# Binder mutations against mycobacteriophage D29 Gp61

The target was Gp61 from mycobacteriophage D29.

Target sequence: MNRVAVIGNTNWQNKRKVQETLQMLKKKFGEELIVVGAGGNEGANSMVRKYALEFAIQYEEYNPSFSGYNMYSAMPESYYGKSYHFSQLHHRMKLIAERCDYMMILTNEMQLDPVLQTAWTKTKKLNKPVVILG

Starting minibinder: MDRKELIREFLKAVKRYFKFAKSKDSSGEPDSDFDRRFYDYLDEFRHNGKFSRFSDDQLLFFLLFLDLRREQ

Computed backbone of the complex, before any changes:
Amino acid sequence: MNRVAVIGNTNWQNKRKVQETLQMLKKKFGEELIVVGAGGNEGANSMVRKYALEFAIQYEEYNPSFSGYNMYSAMPESYYGKSYHFSQLHHRMKLIAERCDYMMILTNEMQLDPVLQTAWTKTKKLNKPVVILG
Amino acid sequence: MDRKELIREFLKAVKRYFKFAKSKDSSGEPDSDFDRRFYDYLDEFRHNGKFSRFSDDQLLFFLLFLDLRREQ
Repeated sequence: MNRVAVIGNTNWQNKRKVQETLQMLKKKFGEELIVVGAGGNEGANSMVRKYALEFAIQYEEYNPSFSGYNMYSAMPESYYGKSYHFSQLHHRMKLIAERCDYMMILTNEMQLDPVLQTAWTKTKKLNKPVVILG
Repeated sequence: MDRKELIREFLKAVKRYFKFAKSKDSSGEPDSDFDRRFYDYLDEFRHNGKFSRFSDDQLLFFLLFLDLRREQ
């Protein structure tokens, strides 16, 4: 199996590029492809989930958690619908970097935001191919 | 595609990519931080003897990236 992480920022709008990316990944890697996504309801990560499922690509997702020990516990109401603790956003990216074989980052910014930079840095430190499409 | 052909296609794609990137910058350097990161990454492997260390799947991944980048 070949795990390709495809992640990006929340203000990404180019749906066609996400579709092209996933279709080309499916064409090149075939049935051994697993796309690893970061989850969420906006931008590139949401599109990756949507189109991976639409194209019948095997898909794994690493959502942020409110704590590292209990992703299913009852959380305070103020946690739901709000940004996760900043350390959990970075931790999720490190888990993705450890899980994947390859990483592709989609950004419409001139620089990586801190969370995407964490993903890039960890993946490079693990000696795994990581590229930025932007 | 066999590995010899894959390496040939990869080297063509890399050469085309950096020729295009350099033509955008009068200094002859890549014109973005992201292109510079990719150039440095490839140069590390080239300098240390090799794209021969890349697996076929890694070469395919980089070819896919270069194709997607070219269409931007």

All structures and binding changes here came from computational prediction, not measurement.

## 1. L68V

Taken on its own, L68V was predicted to disfavor binding. In the binder's third helix, Leu68 had packed against target Glu20, Thr21, Met24, Met104 and Leu133 and made a backbone hydrogen bond to Lys17. Valine kept only Met24, probably being too short to span the patch. The starting design remained the reference.

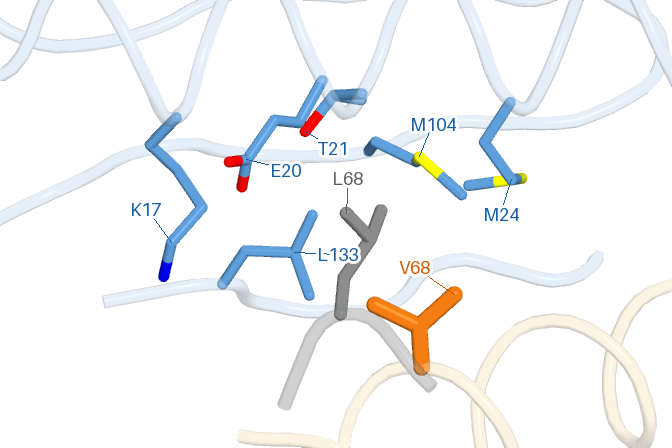
L68V (old side chain gray, new orange) near target Thr21, Met24, Met104 and Leu133 (blue). Each close-up shows one of several predicted models, with close polar atoms joined by dashes; the text counts only contacts that most of the models share.

## 2. F45S

When the binder took on F45S, its predicted engagement was badly impaired, and no reliable binding pose emerged. Phe45, in the second helix, had made no consistent target contact, so the contacts did not explain the loss.

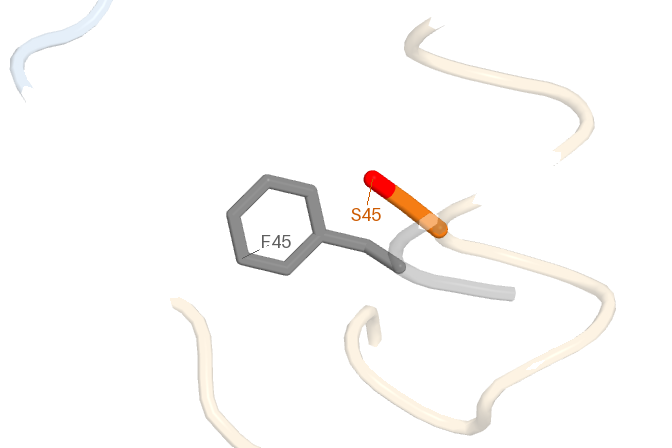
F45S overlaid on the reference pose, with no target residue close enough to draw.

## 3. Y41R+L68E

Y41R+L68E greatly worsened predicted affinity, leaving the placement uncertain. Binder Tyr41 had only grazed target Lys124, Lys128 and Pro129. Arginine there might be repelled by the lysines, while Glu68 would bring negative charge to a largely nonpolar patch beside target Glu20. Either could have been responsible.

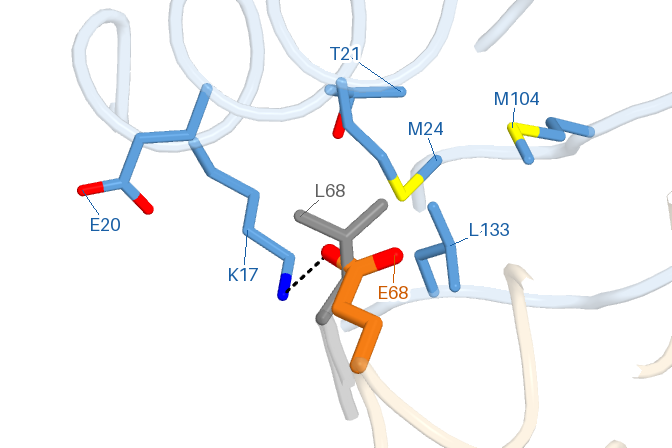
L68E near target Glu20, Met24, Met104 and Leu133.

## 4. D57P+L68V

Versus the reference, D57P+L68V was probably a much weaker binder, with no dependable pose. Binder Asp57 had rested on target Phe29. This candidate fared worse than L68V alone, suggesting that proline added a penalty, perhaps by constraining the third helix's backbone.

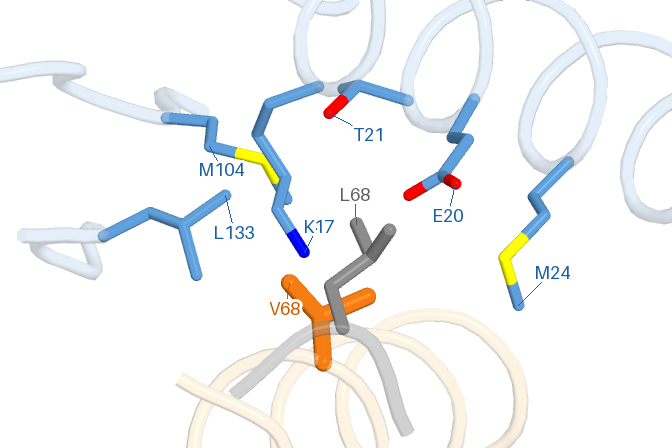
L68V overlaid on the reference pose, near target Thr21, Met24 and Leu133.

## 5. L60I+L64V

With L60I+L64V, predicted affinity rose. Binder Leu60 had only brushed target Lys28, whereas Ile60 packed against Phe29. Val64 retained leucine's contacts with Met24, Leu25 and Lys28. Nearby, binder Phe61 gained target Met103, although Phe65 lost Ile132 and Leu68 lost Met24.

The beta-branched pair may have fitted the target's helical surface more snugly, but neither mutation was tested alone. Both entered the reference.

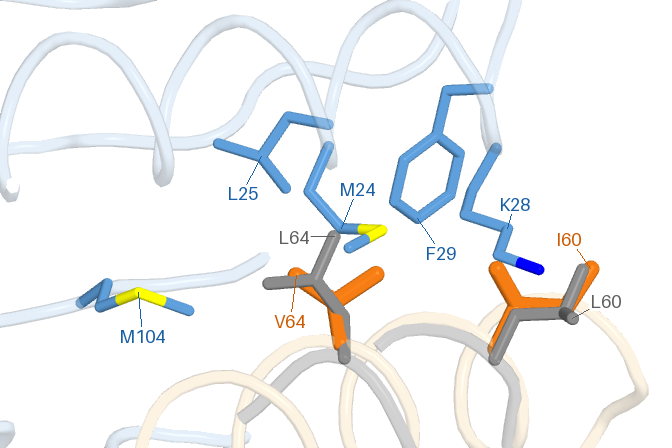
L60I+L64V against target Met24, Leu25, Lys28 and Phe29.

## 6. D33L+E71N

The prediction was that D33L+E71N weakened binding. Binder Asp33 had no regular partner, and Leu33 reached target Gln111. Asn71 removed a negative charge near target Glu20 without forming a lasting contact. However, binder Phe34 lost the loop residues Met110, Gln111 and Leu112, which may have outweighed any benefit.

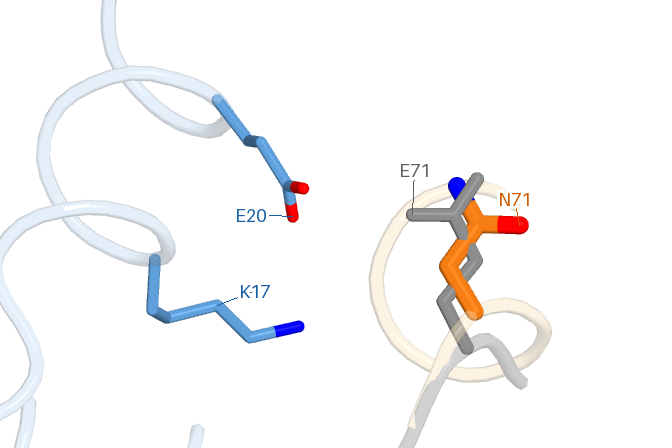
E71N near target Lys17 and Glu20.

## 7. F34T+E71N

Taken together, F34T+E71N appeared to disfavor binding in the model. From the second helix, binder Phe34 had covered target Thr107, Met110, Gln111, Leu112 and Ile132. The small, polar threonine kept only Ile132. Asn71 again found no steady partner, and losing the ring's coverage seemed the likelier cause.

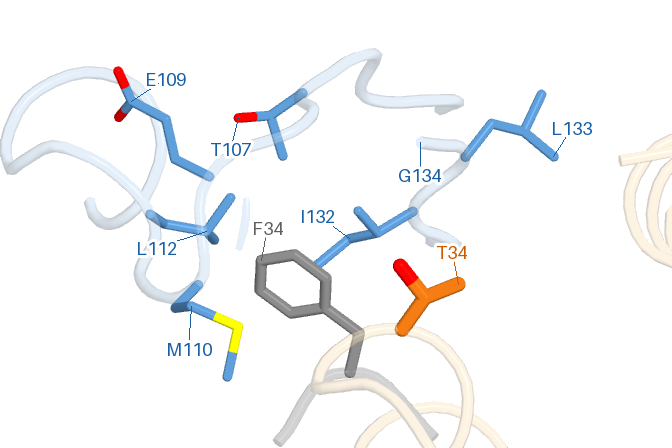
F34T near target Thr107, Met110, Leu112 and Ile132.

## 8. R37F+I60Y

With R37F+I60Y, engagement was expected to be severely impaired, and the binder could not be placed reliably. Binder Arg37 had hydrogen-bonded to target Gln117 and packed on Trp120 and Ile132. A phenylalanine side chain cannot make that bond, and Tyr60 may have been too bulky beside target Phe29. Their effects could not be separated.

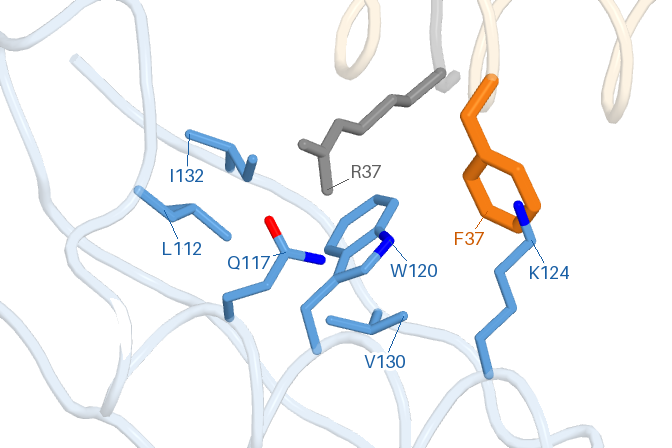
R37F near target Gln117, Trp120 and Ile132.

## 9. F62Y+E71N

F62Y+E71N improved predicted affinity. Binder Tyr62 kept phenylalanine's packing on target Pro129 and Val131. Asn71 lightly touched Lys17 and removed the likely repulsion from Glu20. Elsewhere, binder Asp57 gained packing on target Tyr102, Gln58 gained a backbone hydrogen bond to it, and Phe65 recovered Ile132, while Leu68 lost its bond to Lys17.

E71N had also appeared in two losing candidates, so charge removal did not guarantee a gain, and neither mutation could take sole credit. Both were carried forward.

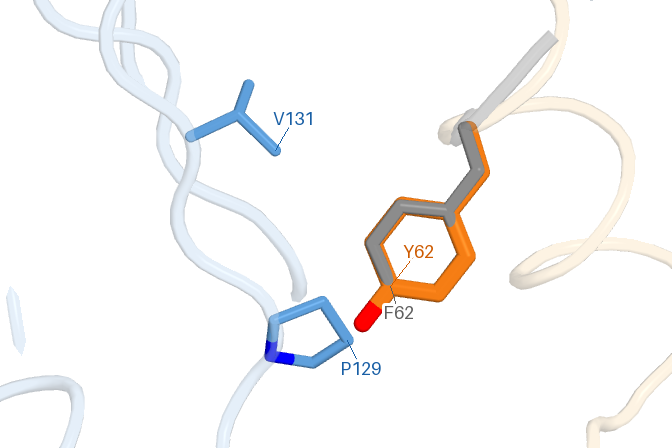
F62Y against target Pro129 and Val131.

## 10. D33L+D57P

Compared with the new reference, D33L+D57P was probably a far weaker binder. Binder position 33 stayed out of steady contact. Pro57 kept target Tyr102 but traded Phe29 for Asn2. Binder Phe34 lost Gln111 and Phe65 lost Ile132, and a new salt bridge from binder Asp67 to target Lys28 did not rescue the candidate. Proline again looked suspect, though its effect was not isolated.

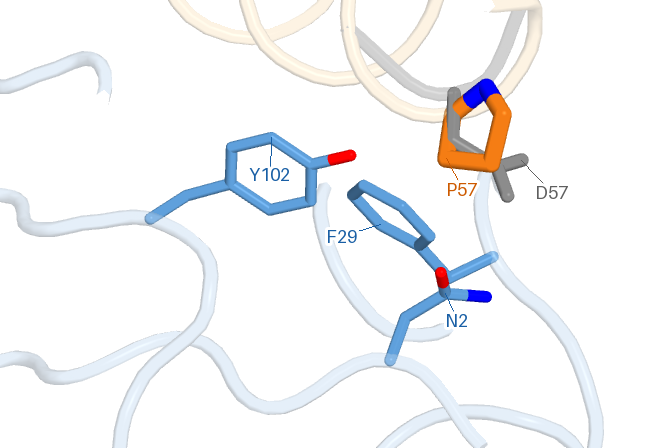
D57P near target Asn2, Phe29 and Tyr102.

## 11. D40L

With D40L, computed affinity fell sharply. Neither side chain at this second-helix position touched the target consistently. Binder Phe34 lost target Thr107 and Phe65 lost Ile132, while Asp57 gained a hydrogen bond to Asn2 and Val64 reached Met104. These modest shifts did not readily explain so large a drop.

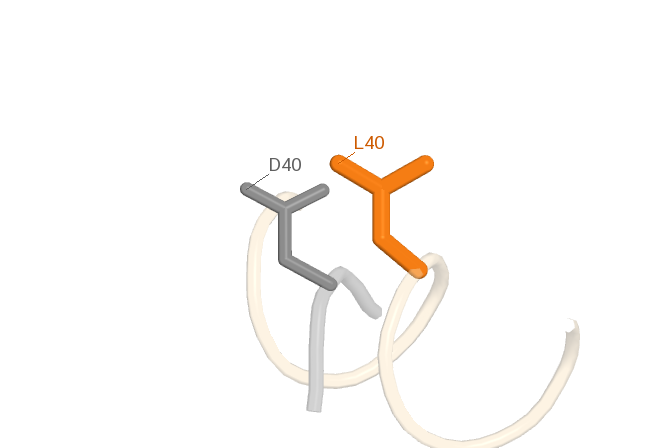
D40L, with no target residue close enough to draw.

## 12. D57N+R69Q

D57N+R69Q was predicted to weaken binding greatly. Binder Asn57 hydrogen-bonded to target Asn2 and kept Tyr102, but lost Phe29. Gln69, like the arginine before it, only skimmed Leu133. The Asp67 salt bridge to target Lys28 reappeared, but binder Phe34 lost Thr107, Met110 and Gln111, suggesting a looser fit at that loop.

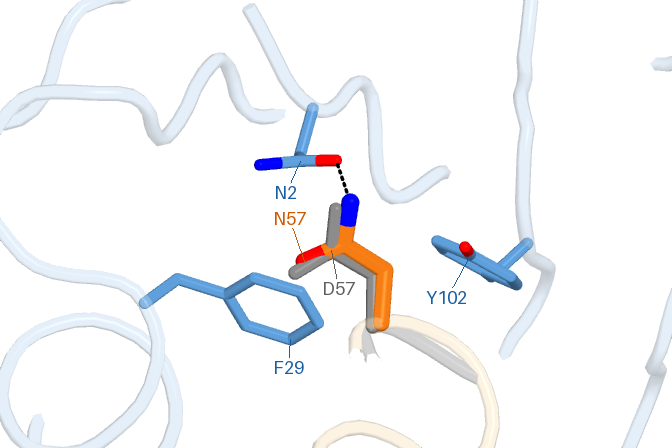
D57N near target Asn2, Phe29 and Tyr102.

## 13. V64D+Q72I

As a pair, V64D+Q72I appeared strongly unfavorable for binding in the model, which found no convincing pose. Binder Val64 had sat against target Met24, Leu25 and Lys28, where burying aspartate would probably be costly despite the lysine. Terminal Gln72 had packed on target Leu133 and hydrogen-bonded to the Gly134 backbone, a bond that isoleucine's side chain cannot make. Both mutations may have hurt.

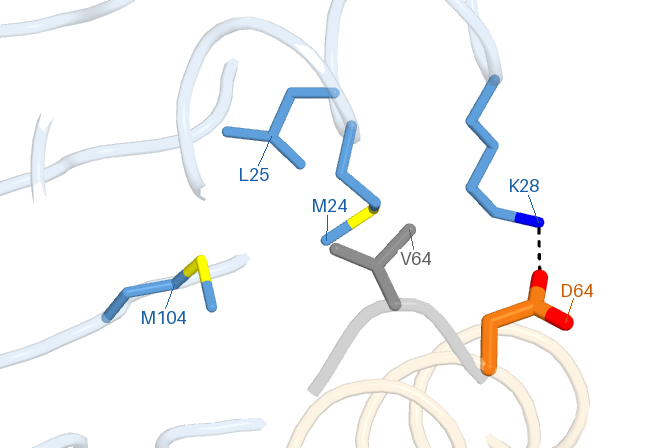
V64D near target Met24, Leu25, Lys28 and Met104.

## 14. Q58R+F65Y

When the binder took on Q58R+F65Y, its expected engagement was impaired. Binder Arg58 retained glutamine's backbone hydrogen bond to target Tyr102 and its packing on Tyr102 and Pro129. Tyr65 kept Val131, Ile132 and Leu133 and added a hydrogen bond to the Ile132 backbone.

Meanwhile, binder Phe34 lost Thr107 and Asp57 lost Phe29. The extra bond may not have repaid those losses or the cost of stripping water from a hydroxyl.

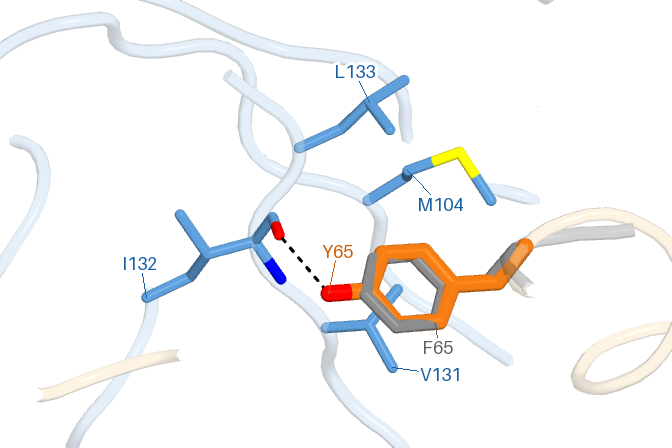
F65Y against target Val131, Ile132 and Leu133.

## 15. F45S

F45S improved predicted affinity this time and joined the reference. Binder position 45 still made no steady contact, and the only gain was distant, with binder Gln72 packing on target Lys17.

The same mutation had been very damaging in the starting design. Its effect may have depended on the intervening mutations or reflected variability in the prediction; the contacts explained neither result.

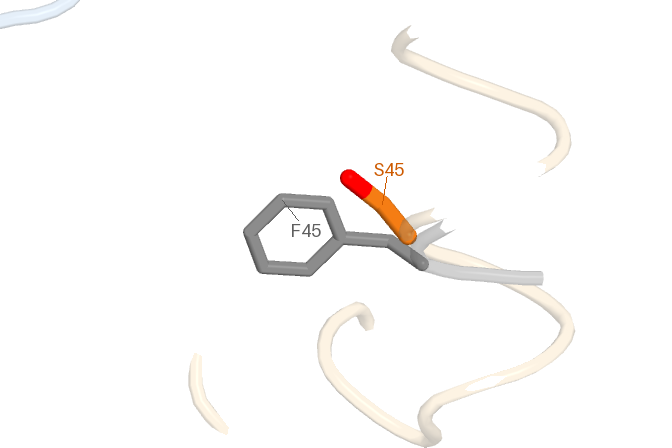
F45S, with no target residue close enough to draw.

## 16. P30Q+Q72N

Versus the reference, P30Q+Q72N was probably about an equally good binder. In a binder loop, Gln30 gave up proline's packing on target Met110. The shorter Asn72 exchanged packing on Lys17 and the bond to Gly134 for a hydrogen bond to Lys17. These changes were either minor or offsetting, and neither mutation was kept.

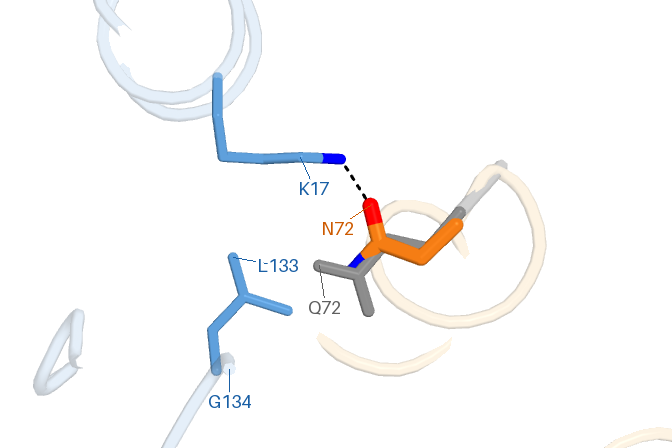
Q72N near target Lys17, Leu133 and Gly134.

## The final design and what Gp61 wants

The best design carried F45S+L60I+F62Y+L64V+E71N. It was predicted to bind far better than the start, with a confidently modelled interface.

Final sequence: MDRKELIREFLKAVKRYFKFAKSKDSSGEPDSDFDRRFYDYLDESRHNGKFSRFSDDQLIFYLVFLDLRRNQ

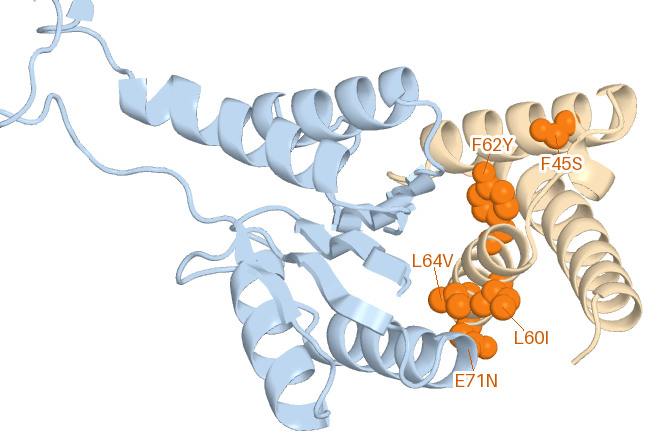
The final complex, with the target pale blue, the binder pale orange and the mutated side chains as orange spheres.

The predictions favored a largely hydrophobic third helix on the binder. Phe61, which was never varied, sat centrally against target Val4, Phe29, Tyr102, Met103, Met104, Pro129 and Val131. Aromatic Tyr62 and Phe65 covered the stretch from Pro129 to Leu133. Compact, branched Ile60 and Val64 suited the helical patch of Met24, Leu25, Lys28 and Phe29, while position 68 preferred leucine's reach toward Thr21, Met104 and Leu133. In the second helix, a large ring at position 34 covered Thr107, the Met110 to Leu112 loop and Ile132, and its contacts shrank in many losing candidates.

At the binder's polar rim, the predictions favored Asp57 and Gln58 beside target Asn2 and Tyr102, neutral Asn71 in place of an acid near Glu20, and an amide side chain at position 72.

They argued against shortening binder Leu68 and, less certainly because the mutations came in pairs, against acids at 64 or 68, a small residue at 34, and replacing Asp57 or Arg37. A new hydrogen bond or salt bridge did not ensure better predicted binding. Positions outside the interface also needed care: the predictions favored keeping Asp40, and favored Ser45 only in the later background.